Nanobody mutations against a DUF982 domain-containing protein

The nanobody covered a mostly helical surface on its target, a DUF982 domain-containing protein from the Rhizobium/Agrobacterium group. Methionine, leucine, alanine and histidine made up much of this surface, with a few charged side chains alongside. Every structure and every effect on binding described here was computed, not measured.

Target sequence: MPSTTRWMPPVKIGNASIIGPLEAHHFMMKRWPHVKGAKFALAHMAILAALDGRQTSQEARASFDRAVKEACLN

Starting nanobody: QVQLVETGGGLVQPGGSLKLSCAASGSISSALYTGWYRQAPGKQRELVATMLGNGITASEDSVKGRFTISRDNAKNTVYLQMNSLKPEDTAVYYCNAFFTRGRFRQYWGQGTQVTVSS

Modelled complex:
Amino acid sequence: MPSTTRWMPPVKIGNASIIGPLEAHHFMMKRWPHVKGAKFALAHMAILAALDGRQTSQEARASFDRAVKEACLN
Amino acid sequence: QVQLVETGGGLVQPGGSLKLSCAASGSISSALYTGWYRQAPGKQRELVATMLGNGITASEDSVKGRFTISRDNAKNTVYLQMNSLKPEDTAVYYCNAFFTRGRFRQYWGQGTQVTVSS
Repeated sequence: MPSTTRWMPPVKIGNASIIGPLEAHHFMMKRWPHVKGAKFALAHMAILAALDGRQTSQEARASFDRAVKEACLN
Repeated sequence: QVQLVETGGGLVQPGGSLKLSCAASGSISSALYTGWYRQAPGKQRELVATMLGNGITASEDSVKGRFTISRDNAKNTVYLQMNSLKPEDTAVYYCNAFFTRGRFRQYWGQGTQVTVSS
């Protein structure tokens, strides 16, 4: 399952370590700041695509990194 | 329980314009995203443009500057204005709405064909 693919290295957000697309999806839904930008949407779509097997886990990681930077969470 | 119906597709010359409409039969006001995907023959469905509930939009680089997504909440309708159309924009265009209450749920329309050809 794409949901079990680990990101190497994980994406760090404060003390949290985001280890793959499923964990990223949950973080984006439950722990993301209230205001969301365009890169949040692009990253979330890439993560959902990776979970569906339509894009690679690495593509989702790259997009997630950009959203984390946009939100100043790194 | 949300039904999405796309209209506005057709045959258009390169450089031309089309405006797609997506009428929703149920409320989309609480959707996290409403937007457009496309699928060309032999290719996977890909994001074109999406709008978050707060009005922020995002689009793929290949359509930036040419396609504009908008929404009319009173009409429960999402639009895609497509300008400067190219043959590579030929695809079936699908409307999508994504909700996050409880488990995430997605709703898709049946699609509308856009063909860009001389």

Residues were numbered sequentially along each chain, not by an antibody scheme. At the start, the binder met the target through L32 and Y33 in CDR1, L52, I56 and A58 in CDR2, F98, T100 and F104 in CDR3, and framework residues Q44 and L47. Each step mutated the best binder so far, called the template, and was compared with it.

Step 1 made L52->W and I56->H in CDR2, and the binder's predicted hold on the target loosened sharply. In the template, L52 lay against target K36 and A41, and I56 against target G37 and A38. The variant could not be placed reliably. Two aromatic rings may have fitted poorly where aliphatic chains had approached the target backbone, though neither mutation was tested alone. Both were dropped.

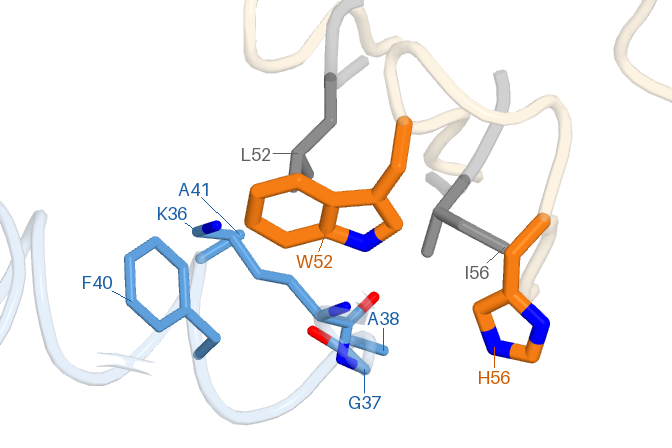
L52->W and I56->H near target K36, G37, A38 and A41, with old side chains gray, new ones orange and target residues blue. Throughout, dashed lines are the polar contacts of just the one model drawn; the text goes by what most predictions agree on, which may be fewer bonds.

Step 2 combined T50->Y, I56->N and A58->M in CDR2, and predicted binding was lower. T50 had grazed target A41 and M45, I56 had covered target G37 and A38, and A58 had rested on target A38 and L42. No dependable pose emerged. Crowding by tyrosine and methionine was plausible, as was a cost for putting polar asparagine on a nonpolar patch. The template stayed as it was.

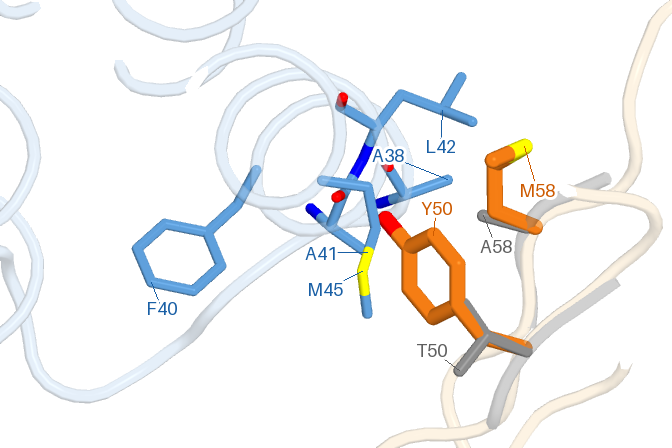
A58->M and T50->Y, laid onto the template's pose, near target A38, A41, L42 and M45.

In step 3, Y33->K in CDR1 and F104->A in CDR3 rendered the modelled binder far less sticky. Y33 had lain across target A41, H44 and M45 and hydrogen-bonded to that histidine, while F104 had met target H25. The variant's placement was uncertain, but neither a flexible, charged lysine nor a methyl group seemed likely to replace a broad ring. Neither mutation was kept.

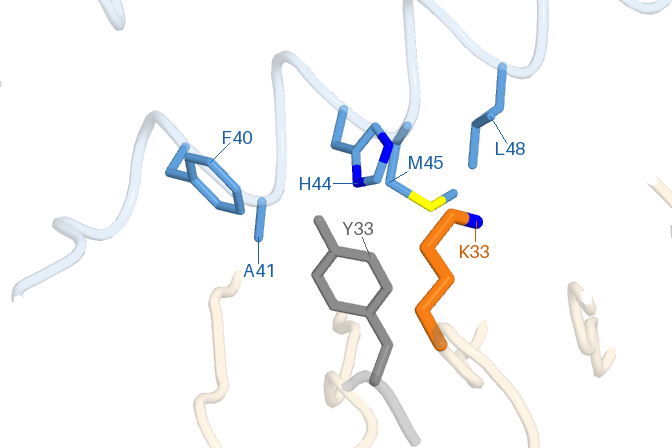
Y33->K beside target A41, H44 and M45.

Step 4 set the G53->S and F104->W variant against the template, and its predicted binding was judged better. Position 53 in CDR2 made no lasting target contact as glycine or serine. In CDR3, tryptophan kept the phenylalanine's contact with target H25 and also reached target L48. A larger ring covering more nonpolar surface was the likelier explanation, although an effect of serine on the loop could not be excluded. This variant became the template.

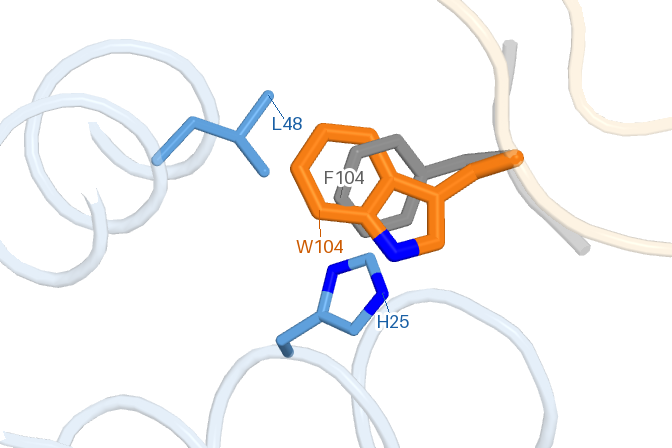
F104->W beside target H25 and L48.

With F98->I in CDR3, step 5, the predicted hold tightened. Phenylalanine had pressed on target H44 and L48, whereas isoleucine only brushed target M45 and L48, and binder L52 lost its contact with target A41. These thinner contacts did not explain the gain. Possibly the smaller side chain let the surrounding interface settle more comfortably against the helix. I98 was carried forward.

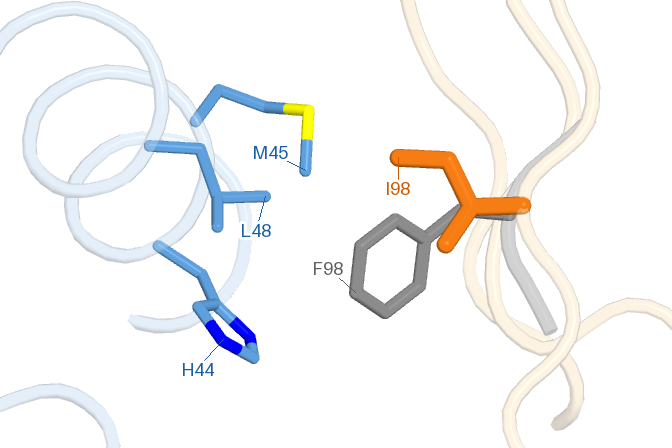
F98->I beside target H44, M45 and L48.

For step 6, L32->F in CDR1 with I56->L in CDR2, computed binding was much lower. L32 had touched target M29, but phenylalanine lay against target K36 and F40 instead. L56 kept the contacts with target G37 and A38. Binder Q44 and L52 picked up target R54 and A41, respectively, while binder N54 lost a hydrogen bond to the backbone of target K36. The new ring may have intruded on CDR2, though its effect was not isolated. The pair was discarded.

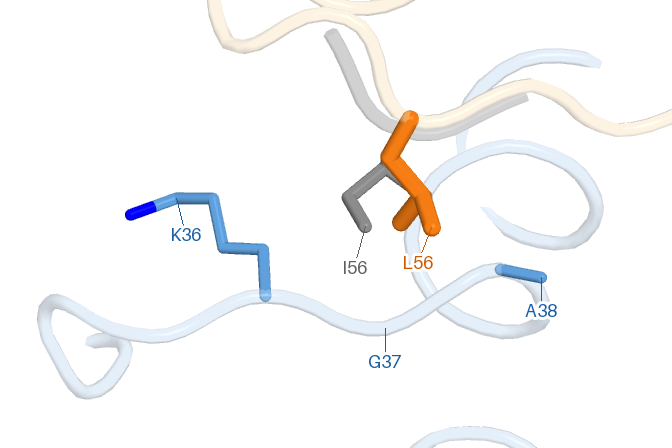
I56->L beside target K36, G37 and A38.

In step 7, T50->S and I56->G in CDR2, with I98->M in CDR3, left the binder far less sticky in the prediction. T50 had skimmed target A41 and M45, I56 had sat on target G37 and A38, and I98 had lightly touched target M45 and L48. There was no trustworthy pose to inspect. Glycine removed a contacting side chain and may have loosened CDR2, but the serine or the longer methionine could also have contributed. None was retained.

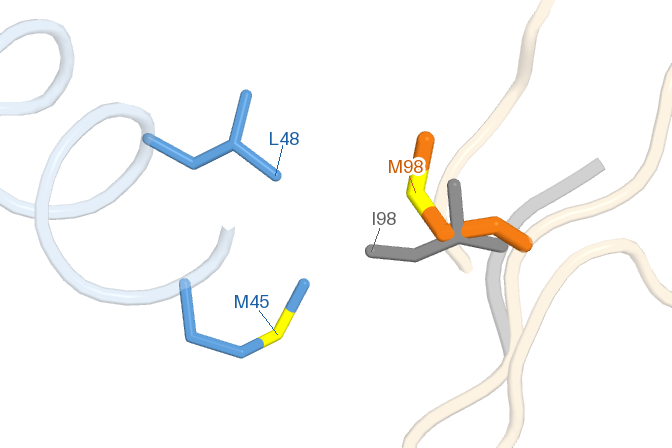
I98->M, laid onto the template's pose, near target M45 and L48.

The step 8 variant carried Y33->A, N54->G and W104->R, one in each CDR, and its predicted binding was judged far worse. Alanine removed the ring and hydroxyl that had engaged target H44, and glycine removed the amide at a position bonded to the target K36 backbone. Arginine put a charge where tryptophan had spanned target H25, M29 and L48. No reliable complex resulted, perhaps because several supports went at once. The template was unchanged.

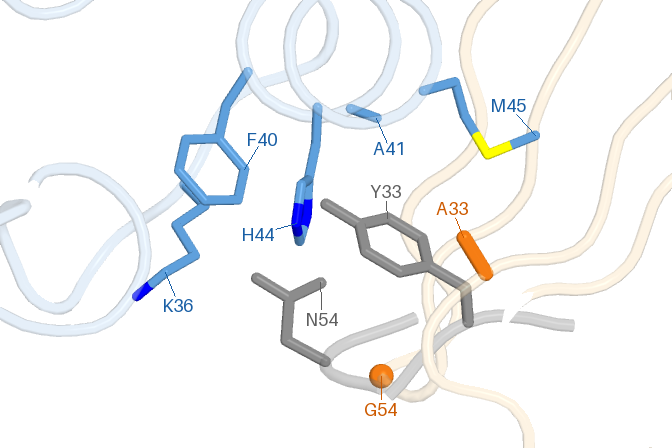
Y33->A and N54->G near target K36, A41, H44 and M45.

With Y33->T in CDR1 and T57->R in CDR2, step 9, the modelled hold loosened greatly. T57 had only just reached target A38, whereas Y33 had covered target A41, H44 and M45. The new contacts could not be determined. Threonine has a hydroxyl but was probably too short to stand in for tyrosine, and any cost of the arginine could not be separated out. Both were set aside.

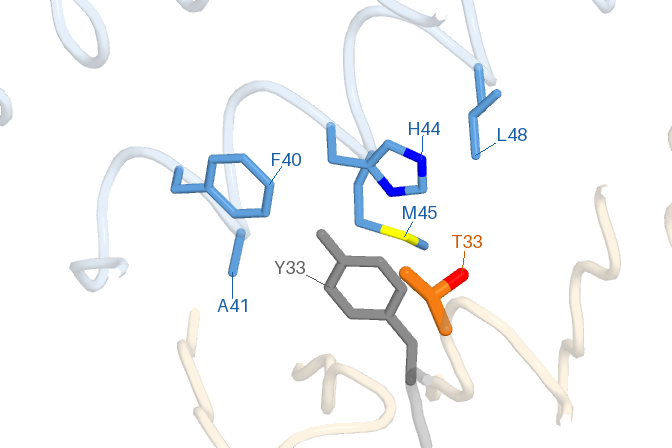
Y33->T beside target A41, H44 and M45.

Step 10 joined L32->Y in CDR1 to T50->H, N54->H and A58->G in CDR2, and expected binding was much lower. Polar rings replaced the leucine on target M29, the threonine near target A41 and M45, and the asparagine bonded to target K36. Glycine took away the methyl facing target A38 and L42. With four mutations and no settled pose, the cause remained open, and the template stood.

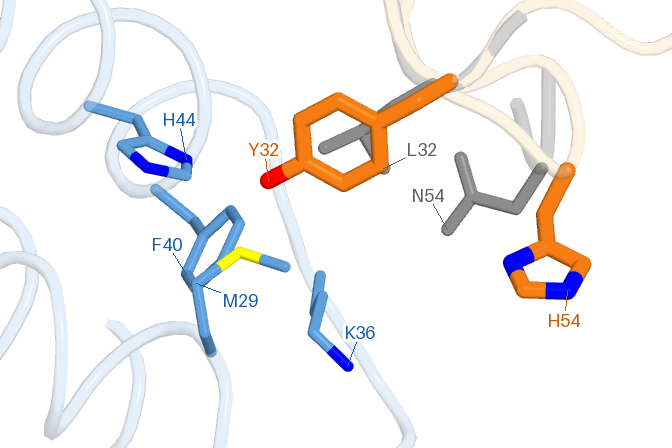
L32->Y and N54->H, laid onto the template's pose, near target M29, K36, F40 and H44.

In step 11, T50->W and N54->W in CDR2 made the modelled binder much less sticky. The template had a light contact from T50 to target A41 and M45, and a hydrogen bond from N54 to the target K36 backbone. The variant found no convincing position on the target. Two indole rings may have been more than the space between CDR2 and the target could take. Neither was adopted.

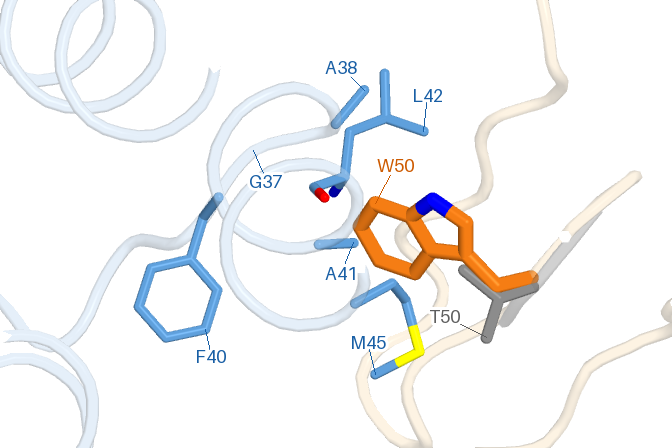
T50->W, laid onto the template's pose, near target A38, A41, L42 and M45.

Step 12 compared T57->F and A58->W in CDR2 with the template, and computed binding was judged far worse. T57 had grazed target A38, and A58 had fitted against target A38 and L42. Placement of the variant was again uncertain. Although the patch was nonpolar, a surface already within reach of alanine probably offered little room for adjacent aromatic rings. The smaller residues stayed.

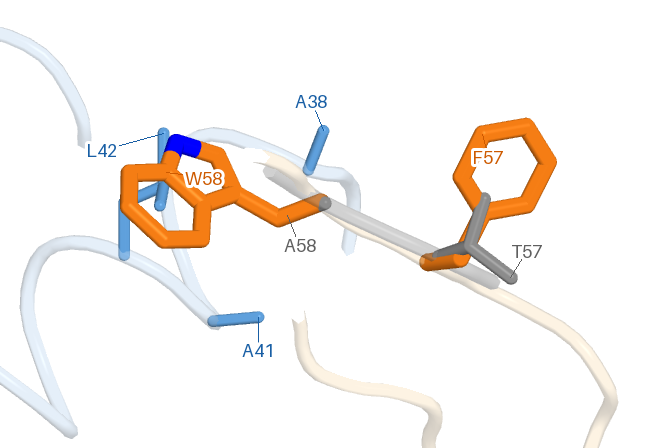
A58->W and T57->F, laid onto the template's pose, near target A38, A41 and L42.

With L32->D alone in CDR1, step 13, the predicted hold loosened markedly. Leucine had leaned on target M29, and aspartate found no stable partner. Binder L52 and N54 both lost target K36. New contacts from binder L52 to target A41 and binder I98 to target M45, plus a hydrogen bond from binder Q106 to target D52, evidently did not compensate. In this template, giving up a nonpolar contact along with the grip on target K36 appeared costly. The mutation was not taken up.

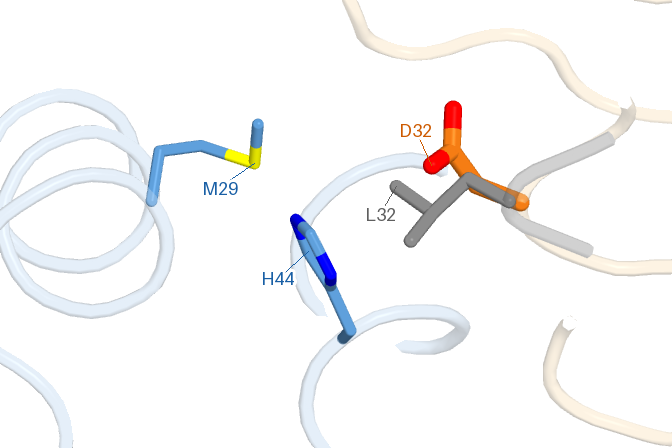
L32->D near target M29 and H44.

Step 14 combined L32->D in CDR1, L52->M and I56->V in CDR2, and I98->V in CDR3, and predicted binding was higher. D32 again lacked the leucine's contact with target M29. M52, however, held target K36 and F40, as leucine had, and added target A41. V56 kept target G37 but left target A38, and V98 rested on target M45, which isoleucine had only brushed. Binder T50 also closed onto target M45, and binder Q106 hydrogen-bonded to target D52 and R54, while binder N54 lost its backbone bond.

A flexible methionine and two smaller valines may have allowed a closer fit along the helix. No single mutation could be credited, but the contrast with step 13 suggested that these three together outweighed or removed the cost of aspartate. All four entered the template.

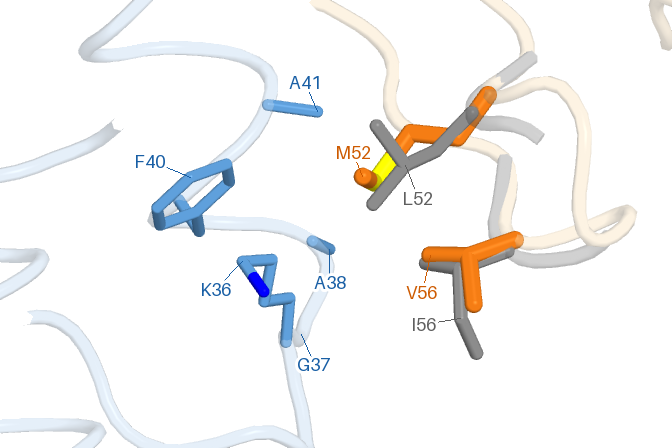
L52->M and I56->V beside target K36, G37, A38, F40 and A41.

In step 15, T50->I and M52->I in CDR2, with W104->Y in CDR3, rendered the binder far less sticky in the computed complex. I50 added target A41 to the threonine's contact with target M45. I52 kept target A41 but lost target K36 and F40, and Y104 kept target L48 but lost target H25 and L51. Binder L47 also left target M45, and binder Q106 and W108 left target R54. Shorter reach at positions 52 and 104 may have weakened two separate parts of the interface. The set was dropped.

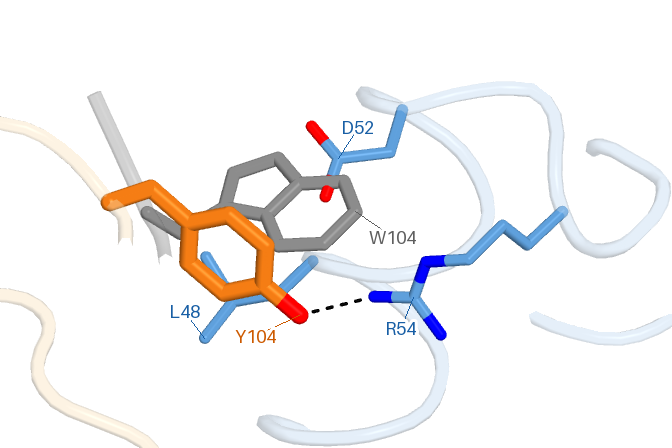
W104->Y, with the old binder laid onto the new pose, near target L48, D52 and R54.

The step 16 variant carried N54->S in CDR2 with T100->M and R103->G in CDR3, and its predicted binding was judged better. Binder positions 54 and 103 had no persistent target contact before or after. T100 had touched only target M29, whereas methionine reached target H25, M29, H44 and L48. Its long, pliable chain seemed well suited to bridging these side chains, though indirect effects of serine and glycine remained possible. All three were carried forward.

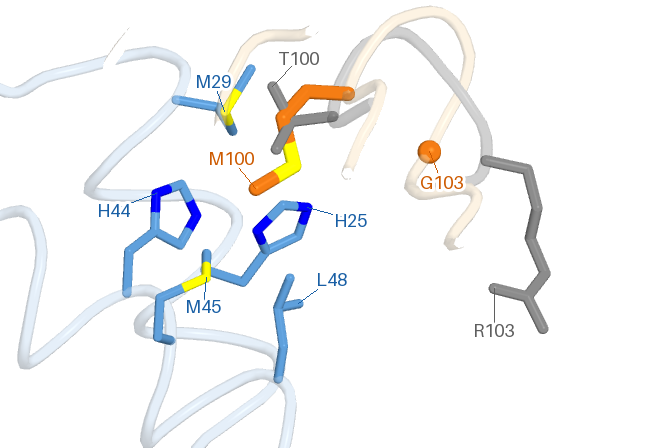
T100->M and R103->G with target H25, M29, H44 and L48.

With Y33->F in CDR1, step 17, the predicted hold loosened sharply. Phenylalanine still lay on target A41, H44 and M45, but the hydrogen bond to target H44 was gone. Because this mutation removed only the hydroxyl, it pointed to that bond as an important support which the ring alone could not replace. Y33 was retained.

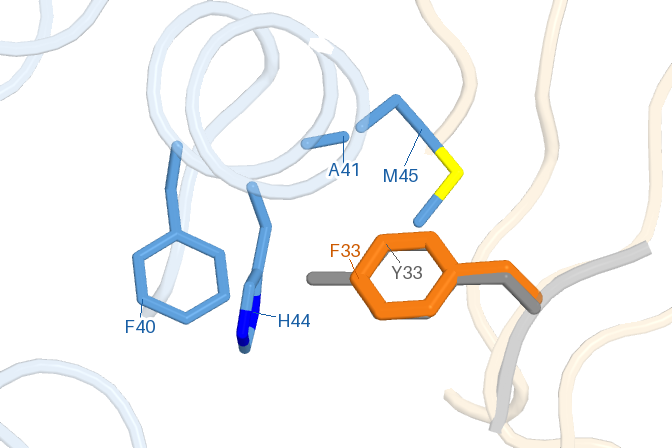
Y33->F beside target F40, A41, H44 and M45.

The best design overall came from step 16. It was predicted to bind far better than the starting nanobody, with a confidently modelled interface. Relative to the start, it carried L32->D, L52->M, G53->S, N54->S, I56->V, F98->V, T100->M, R103->G and F104->W.

Final nanobody: QVQLVETGGGLVQPGGSLKLSCAASGSISSADYTGWYRQAPGKQRELVATMMSSGVTASEDSVKGRFTISRDNAKNTVYLQMNSLKPEDTAVYYCNAVFMRGGWRQYWGQGTQVTVSS

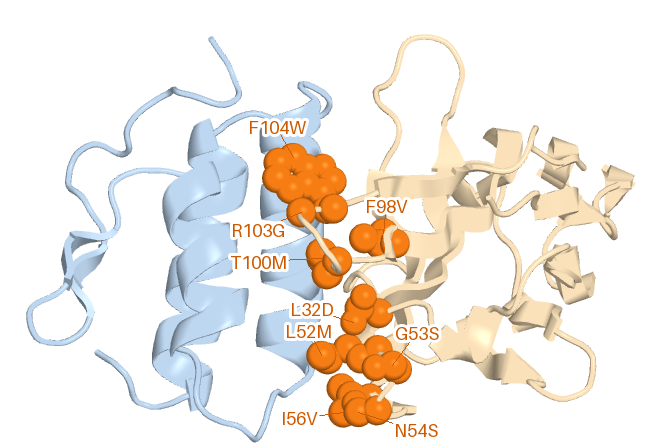
The whole final complex, with the target pale blue, the binder pale orange and side chains that differ from the start as orange spheres.

For this target, the predictions favored a largely nonpolar binding face with tyrosine at binder position 33, its ring on target A41 and M45 and its hydroxyl bonded to target H44. In CDR3, they preferred a compact, branched side chain to phenylalanine at 98. Single mutations supported both points. Combined mutations suggested a need for reach elsewhere: methionine at 52 across target K36, F40 and A41, methionine at 100 among target H25, M29, H44 and L48, and tryptophan at 104 over target L22, H25, L48 and L51. Binder L47 on target M45, binder W108 on target R54 and a hydrogen bond from binder Q106 to target D52 rounded out the interface.

The predictions also favored modest side chains at binder positions 50, 56 and 58, where threonine, valine and alanine sat close to the target. They disfavored every variant that replaced Y33, put new aromatic rings into CDR2 or shrank the residue at 104. Giving up leucine at 32 was tolerated only alongside the accompanying mutations at 52, 56 and 98, so the aspartate there was not in itself a feature to copy.